# Redesigning a minibinder against the RNA-binding protein KhpA

The surface that this binder covers on bacterial KhpA is largely helical. Leucine, isoleucine and alanine side chains form a nonpolar patch, bordered by polar and charged residues and by a short loop carrying an aspartate.

Target sequence: MKSLIEDIVKALVDQPGEVQIKEVIGEHAHVLELRVAKDDLGKVIGKGGAHASAIRTLMSAASGKEKKRYILEIIEH

The starting design is a helical minibinder of 93 residues: SLLIDEAEAAFEEAAADPDTSAEAGYKRAAAVPTFILVIIFASYETSLRRARRSGTEKDKRLARHKLRLFFSIAERFMGILEYHAELVREANQ

Helix 2 of the binder lays V32, F35, I36, I39 and I40 across the patch, which includes target I8, A11, L12, A54 and L58. Helix 3 runs along the target's first helix and reaches target D14 in the loop, while helix 1 contributes F11.

Each step makes one or more changes to the reference, meaning the best design so far. Residues of KhpA are always marked "target"; all others belong to the binder. All structures and binding outcomes described here are computed, and none is a laboratory measurement.

## Step 1: E8Q+H65L+F77M

In the starting design, E8 grazes target A50, H65 rests on target P16, and F77 lies against target L4, I8 and L58. The combination is predicted to be favorable for binding.

Q8 and L65 keep their predecessors' contacts. M77 retains only target L58, while nearby I80 gains target A61. A flexible methionine may let helix 3 settle better, and leucine may suit the nonpolar proline ring, but their effects cannot be separated. All three changes are carried forward in the new reference.

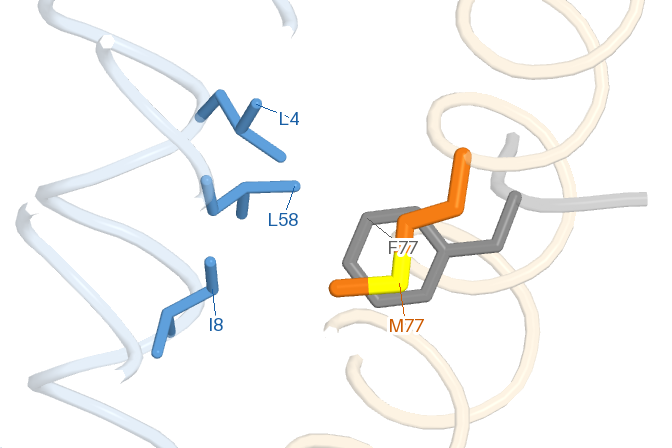
F77M beside target L4, I8 and L58, with the old side chain in gray, the new one in orange and target residues in blue. The close-ups each come from a single predicted structure, whose polar contacts are dashed; the description keeps to bonds found in a majority of the models.

## Step 2: G79D

G79, in helix 3, makes only glancing contact with target K65. On evaluation, the variant is expected to bind about as strongly as the reference.

Aspartate could in principle pair with that lysine, but D79 stays at the margin and forms no salt bridge, which probably explains the result. The reference keeps glycine.

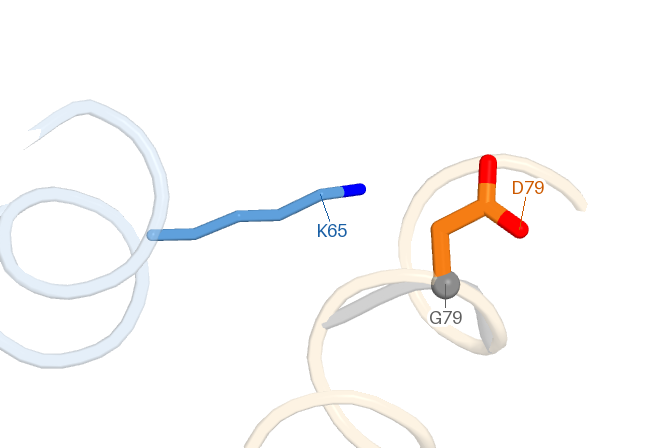
G79D beside target K65.

## Step 3: I4V+M77F+G79D

I4, in helix 1, has no stable target contact; M77 sits on target L58, and G79 skirts target K65. Against the target, this binder is a predicted regression from the reference.

F77 again reaches target L4 and I8, and Q8 settles on target A50, while V4 and D79 add nothing. Since G79D alone is neutral and position 4 lies off the interface, the returning phenylalanine is the likeliest cause, though it is not isolated. Broader contact need not mean a better fit, and the changes are dropped.

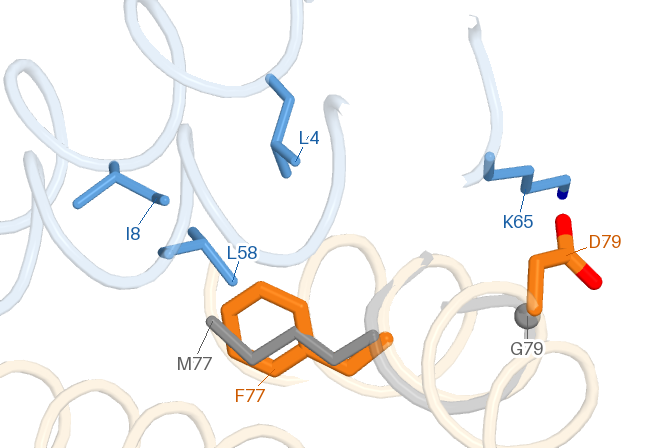
M77F and G79D with target L4, I8, L58 and K65.

## Step 4: I40M

I40 extends from helix 2 to target I8, A11 and L12. Its replacement by methionine is computed to be unfavorable for binding.

M40 keeps target I8 and A11 but loses target L12. Both side chains are nonpolar, so the difference probably lies in shape: branched isoleucine may fill this space better than a long, flexible chain. I40 stays.

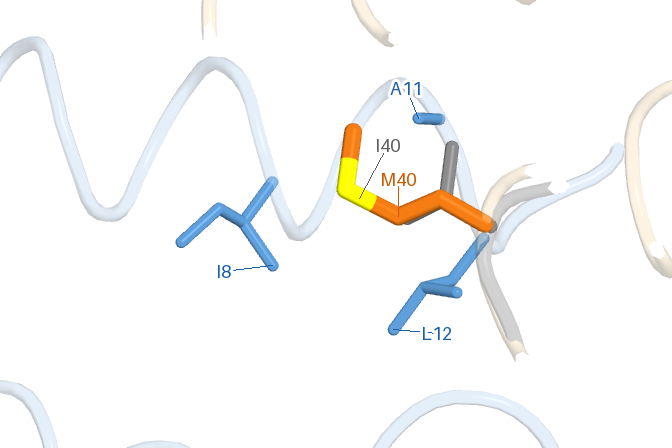
I40M against target I8, A11 and L12.

## Step 5: L62I+K66R+R76A

Along helix 3, L62 covers target D14 and P16. K66 touches target A11, donates a hydrogen bond to the backbone of target V13, and forms a salt bridge with target D14. R76 hydrogen-bonds to target S3 and leans on target L4. As modelled, the new binder holds the target about as strongly as the reference does.

R66 preserves the lysine's interactions and adds a hydrogen bond to the backbone of target A11. I62 and A76 nearly lose touch with the target; I73 gains target L4, and I40 loses target L12. Gains and losses may cancel, or each may be small. The reference stands.

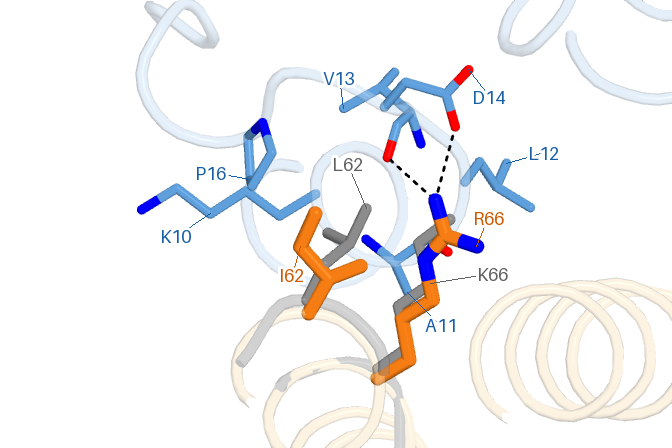
K66R and L62I near target A11, V13, D14 and P16.

## Step 6: S43G

S43, in helix 2, hydrogen-bonds to the backbone of target A11. The prediction for glycine here is essentially no change from the reference.

G43 has no lasting contact with the target. The serine's bond may be worth little because water can satisfy the same groups in the unbound proteins. With nothing gained, S43 remains.

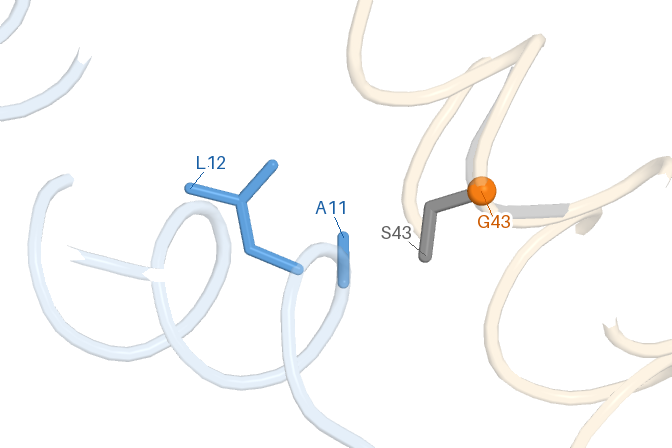
S43G beside target A11 and L12.

## Step 7: I73Y

I73, in helix 3, lies against target D7 and I8. Tyrosine at this position is predicted to be unfavorable for binding.

Y73 keeps target I8 and trades target D7 for target L4. Elsewhere, I40 loses target L12 and I80 loses target A61. These scattered losses suggest that the bulky ring shifts how the binder sits, and the change is set aside.

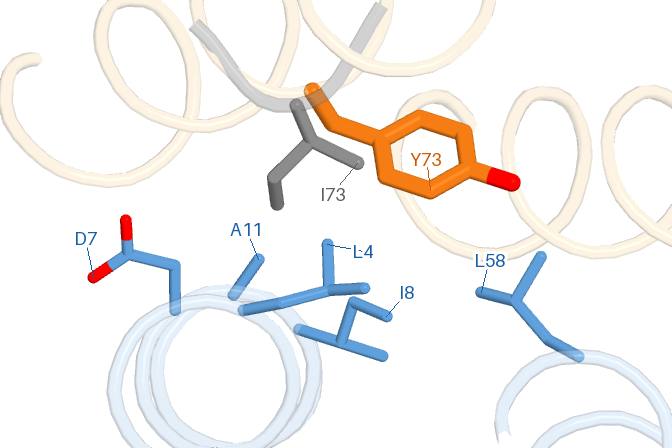
I73Y among target L4, D7, I8, A11 and L58.

## Step 8: F11Y+K66F+S72K

F11 covers target S53, A54 and T57; K66 engages target A11, V13 and D14; and S72, in helix 3, has no regular partner. Evaluated together, the changes give a binder expected to bind far more weakly than the reference.

Y11 adds hydrogen bonds to the residues it covers, and K72 forms a salt bridge with target D7. F66, however, keeps only target A11, while I40, S43 and L62 lose their respective contacts with target L12, A11 and D14. A plausible reading is that a ring unable to bond to the loop unsettles this whole region, although the other changes may contribute. None is kept.

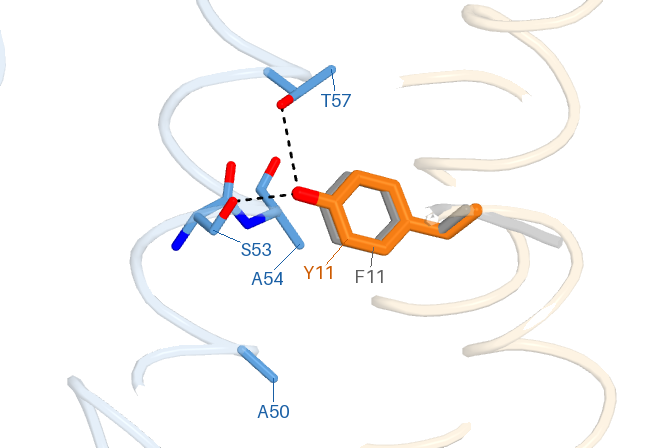
F11Y with target A50, S53, A54 and T57.

## Step 9: D17S+I39V+R76H

D17 lies in a binder loop without steady target contact. I39 meets target L12 and H51, and R76 meets target S3 and L4. The computed result is no appreciable change from the reference.

S17 remains off the interface, V39 keeps only target H51, and H76 keeps only target L4. Both interface positions appear to tolerate a shorter side chain, but the reference is unchanged.

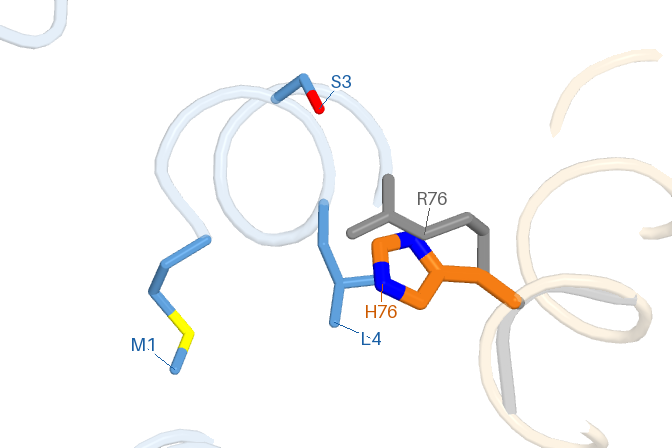
R76H near target M1, S3 and L4.

## Step 10: I39H+K66F+I80W

I39 rests on target L12 and H51, K66 bonds to the target loop, and I80, in helix 3, covers target A61 and A62. This set is predicted to be strongly unfavorable for binding.

No reliable bound arrangement emerges, so contacts cannot explain the result. On chemical grounds, histidine brings polarity to the nonpolar patch, phenylalanine cannot bond to the loop, and tryptophan may crowd the target alanines. Any of these could matter, and all are discarded.

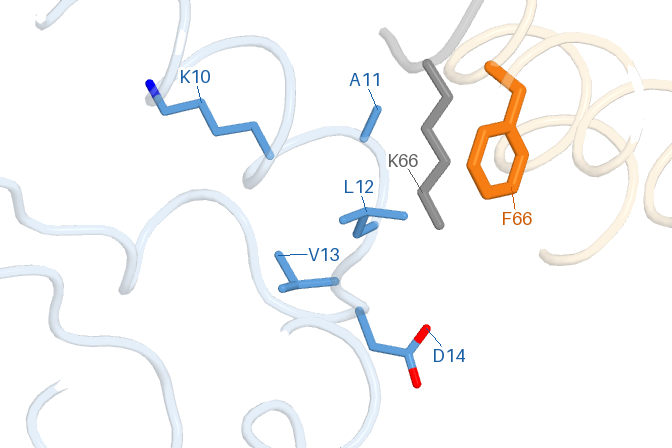
K66F with target K10, A11, L12, V13 and D14.

## Step 11: F11Y+F35L+L69N

F11 lies over target S53, A54 and T57, and F35 over target A50 and A54. L69, in helix 3, spans target D7, K10 and A11. The resulting binder is modelled as binding more weakly than the reference.

Y11 hydrogen-bonds to target S53 and T57, and N69 to the backbone of target D7. Packing shrinks at every changed position, however, and both I39 and I40 lose target L12. The new polar bonds seem not to repay the lost nonpolar coverage, and the reference is retained.

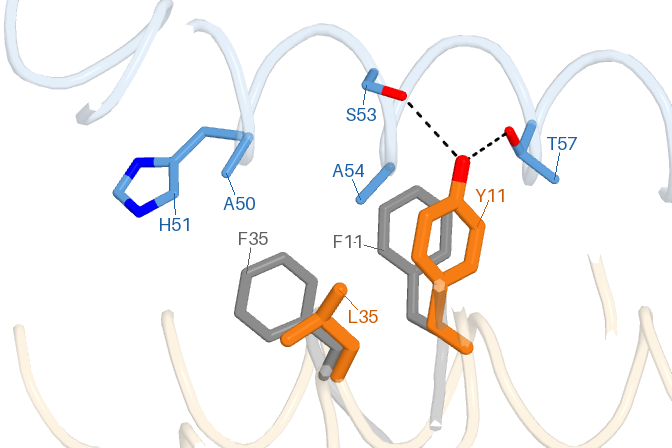
F11Y and F35L with target A50, H51, S53, A54 and T57.

## Step 12: K66Y

K66 lies on target A11 and bonds to target V13 and D14. With tyrosine in its place, the binder is a predicted regression from the reference.

Y66 keeps target A11 and the backbone bond to target V13, but has no charge to pair with target D14. I40, S43 and L62 suffer the same losses as in step 8. This single change suggests that an aromatic ring suits the loop less well than a slender, positively charged chain. K66 stays.

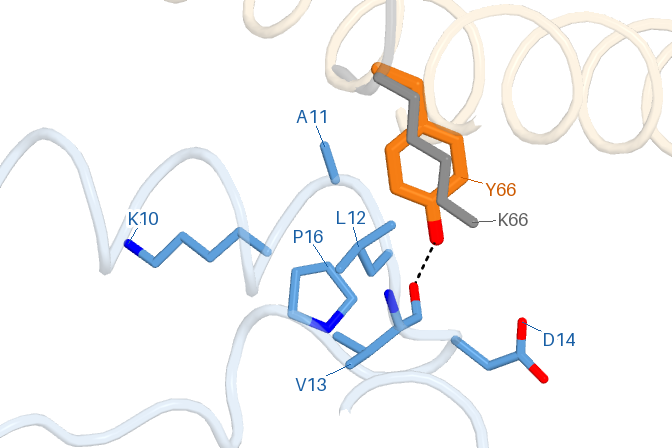
K66Y beside target A11, V13 and D14.

## Step 13: F41Y+L65H+Y83W

F41, in helix 2, has no consistent target contact, and L65 rests on target P16. Y83, late in helix 3, lies against target G64 and K65 and hydrogen-bonds to that glycine's backbone. Together the changes are computed to be unfavorable for binding.

Y41 stays off the target, H65 keeps target P16, and W83 keeps the packing but not the hydrogen bond. Q8, F35 and R76 gain packing contacts, while R76 loses target S3, M77 loses target L58, and I80 loses target A61. The end of helix 3 may be seated less well, though no single change can be blamed. The set is dropped.

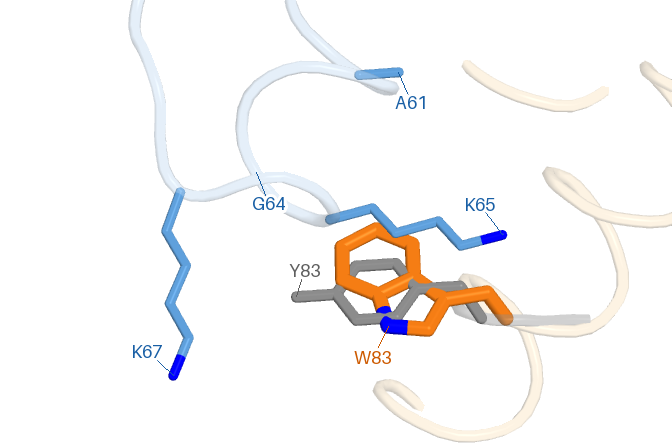
Y83W with target A61, G64, K65 and K67.

## Step 14: V32I+L69I+S72N

V32 touches target A54, T57 and L58; L69 touches target D7, K10 and A11; and S72 has no stable partner. On evaluation, this binder is expected to bind more weakly than the reference.

I32 loses target A54, I69 keeps the leucine's partners, and N72 finds none. I40 also loses target L12, and I73 loses target D7. Small differences in size and branching may be enough to disturb closely fitted helices. None of these changes is adopted.

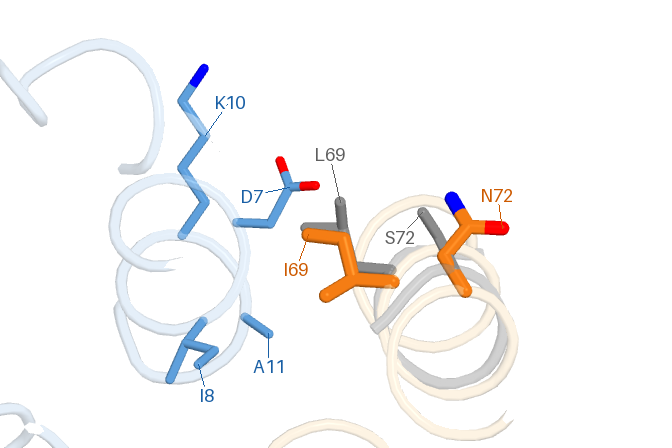
L69I and S72N near target D7, I8, K10 and A11.

## Step 15: L62K

L62 sits against target D14 and P16. For the lysine variant, the prediction is no real change from the reference.

K62 lies on target D14 and hydrogen-bonds to its backbone, but leaves target P16, and K66 loses its salt bridge. The new bond may compensate, or that bridge may be only a small part of what K66 provides. L62 is retained.

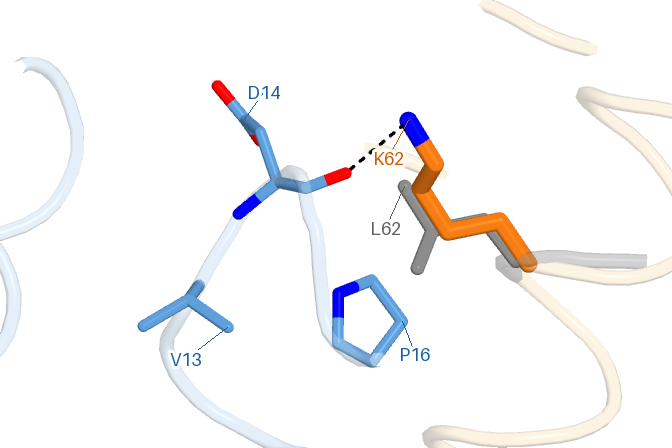
L62K beside target V13, D14 and P16.

## Step 16: P33I

P33, within helix 2, only brushes target L58. Its replacement by isoleucine is predicted to be strongly favorable for binding.

I33 is just as peripheral, so its own contacts do not explain the gain. Elsewhere, S43 gains target L12, M77 gains target I8, and R76 settles on target D7 while giving up its bond to target S3. Proline lacks the backbone NH needed for helical hydrogen bonding, so replacing it probably lets helix 2 adopt a more regular shape that seats the binder better. This design becomes the reference.

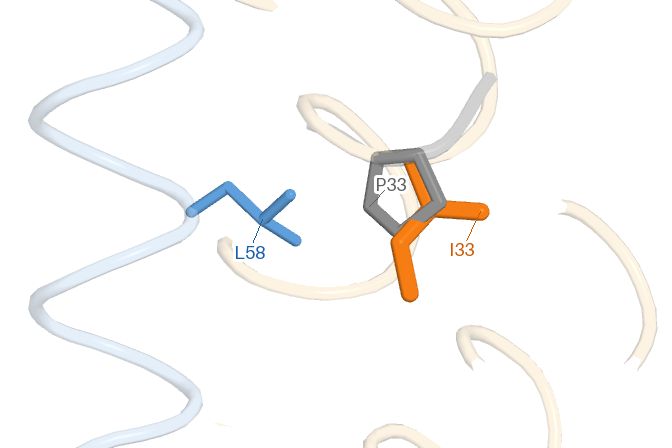
P33I beside target L58.

## Step 17: Q8R+I39L+L62M

Q8 grazes target A50, I39 meets target L12 and H51, and L62 meets target D14 and P16. The variant is modelled as binding about as strongly as the new reference.

R8 makes fuller contact with target A50, L39 keeps only target H51, and M62 keeps only target P16. S43 loses target L12 and K66 loses its salt bridge. These peripheral contacts seem to be exchangeable at little cost, and the reference stands.

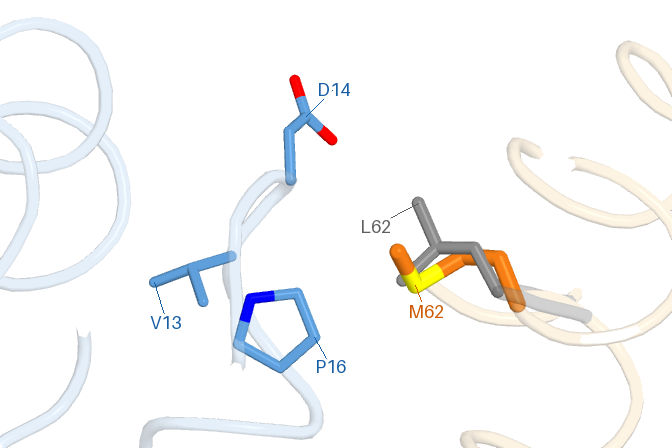
L62M with target V13, D14 and P16.

## Step 18: L62F

In the reference, L62 still covers target D14 and P16. Phenylalanine here gives essentially no change in predicted binding.

F62 covers the same residues. K66 exchanges its salt bridge for a hydrogen bond to the backbone of target A11, R76 regains target S3, and S43 loses target L12. Position 62 probably has room for varied side chains because it lies at the rim. Leucine stays.

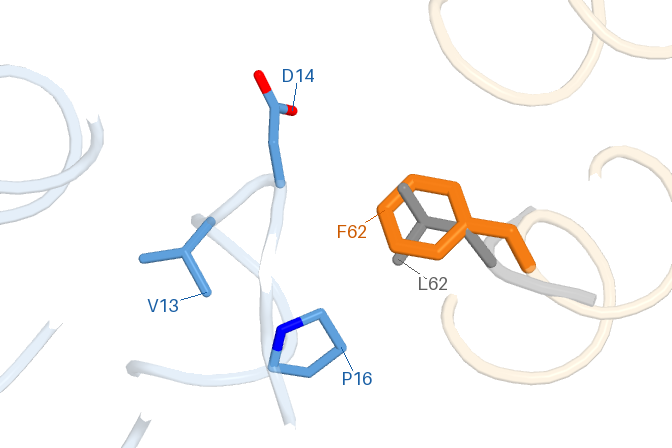
L62F against target V13, D14 and P16.

## Step 19: F11L

F11 reaches from helix 1 to target S53, A54 and T57. The change to leucine is predicted to be neutral for binding.

L11 retains only target A54. F35 gains target H51, R76 trades packing on target D7 for a bond to target S3, and I80 loses target A61. The full ring appears dispensable, perhaps because F35 adjusts, but the change is not carried forward.

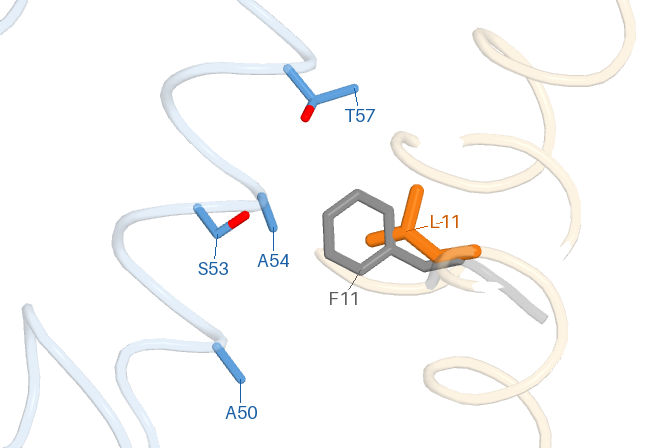
F11L with target A50, S53, A54 and T57.

## The resulting design: E8Q+P33I+H65L+F77M

The best design is the one from step 16, which also carries the changes from step 1. It is predicted to bind far better than the starting design, and its interface is modelled with confidence.

Final sequence: SLLIDEAQAAFEEAAADPDTSAEAGYKRAAAVITFILVIIFASYETSLRRARRSGTEKDKRLARLKLRLFFSIAERMMGILEYHAELVREANQ

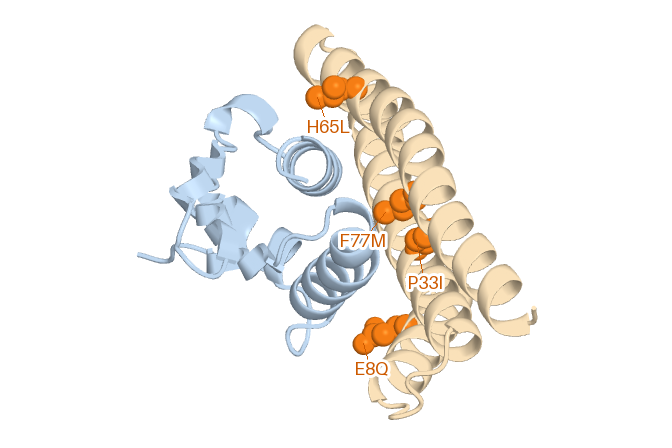
The whole final complex, with the target in pale blue, the binder in pale orange and the side chains that differ from the start as orange spheres.

## What KhpA wants from a binder

The predictions favor a closely fitted nonpolar face over target I8, A11, L12, A54 and L58. V32, F35, I36 and I40 supply it from helix 2, and L69, I73 and M77 from helix 3. I80 extends it to target A61 and A62, and Y83 bonds to the backbone of target G64. The largest predicted gain comes from isoleucine in place of proline at position 33, which suggests that the shape of the supporting helix matters alongside direct contact.

At the target loop, the predictions favor a slender, positively charged hydrogen-bond donor at position 66: lysine, or arginine in the one combination tried. Its salt bridge with target D14 can lapse without evident cost, so fit probably matters as well as charge. The rim is more permissive. Position 62 accepts varied side chains, position 39 other aliphatic residues, and positions 11, 43 and 76 smaller ones.

The predictions disfavor methionine at position 40, tyrosine at 73 and aromatic rings at 66. Less certainly, because the evidence comes from combined changes, they also disfavor phenylalanine at 77 and tyrosine at 11. Above all, they favor preserving the fit of the nonpolar face over adding hydrogen bonds or salt bridges at its expense.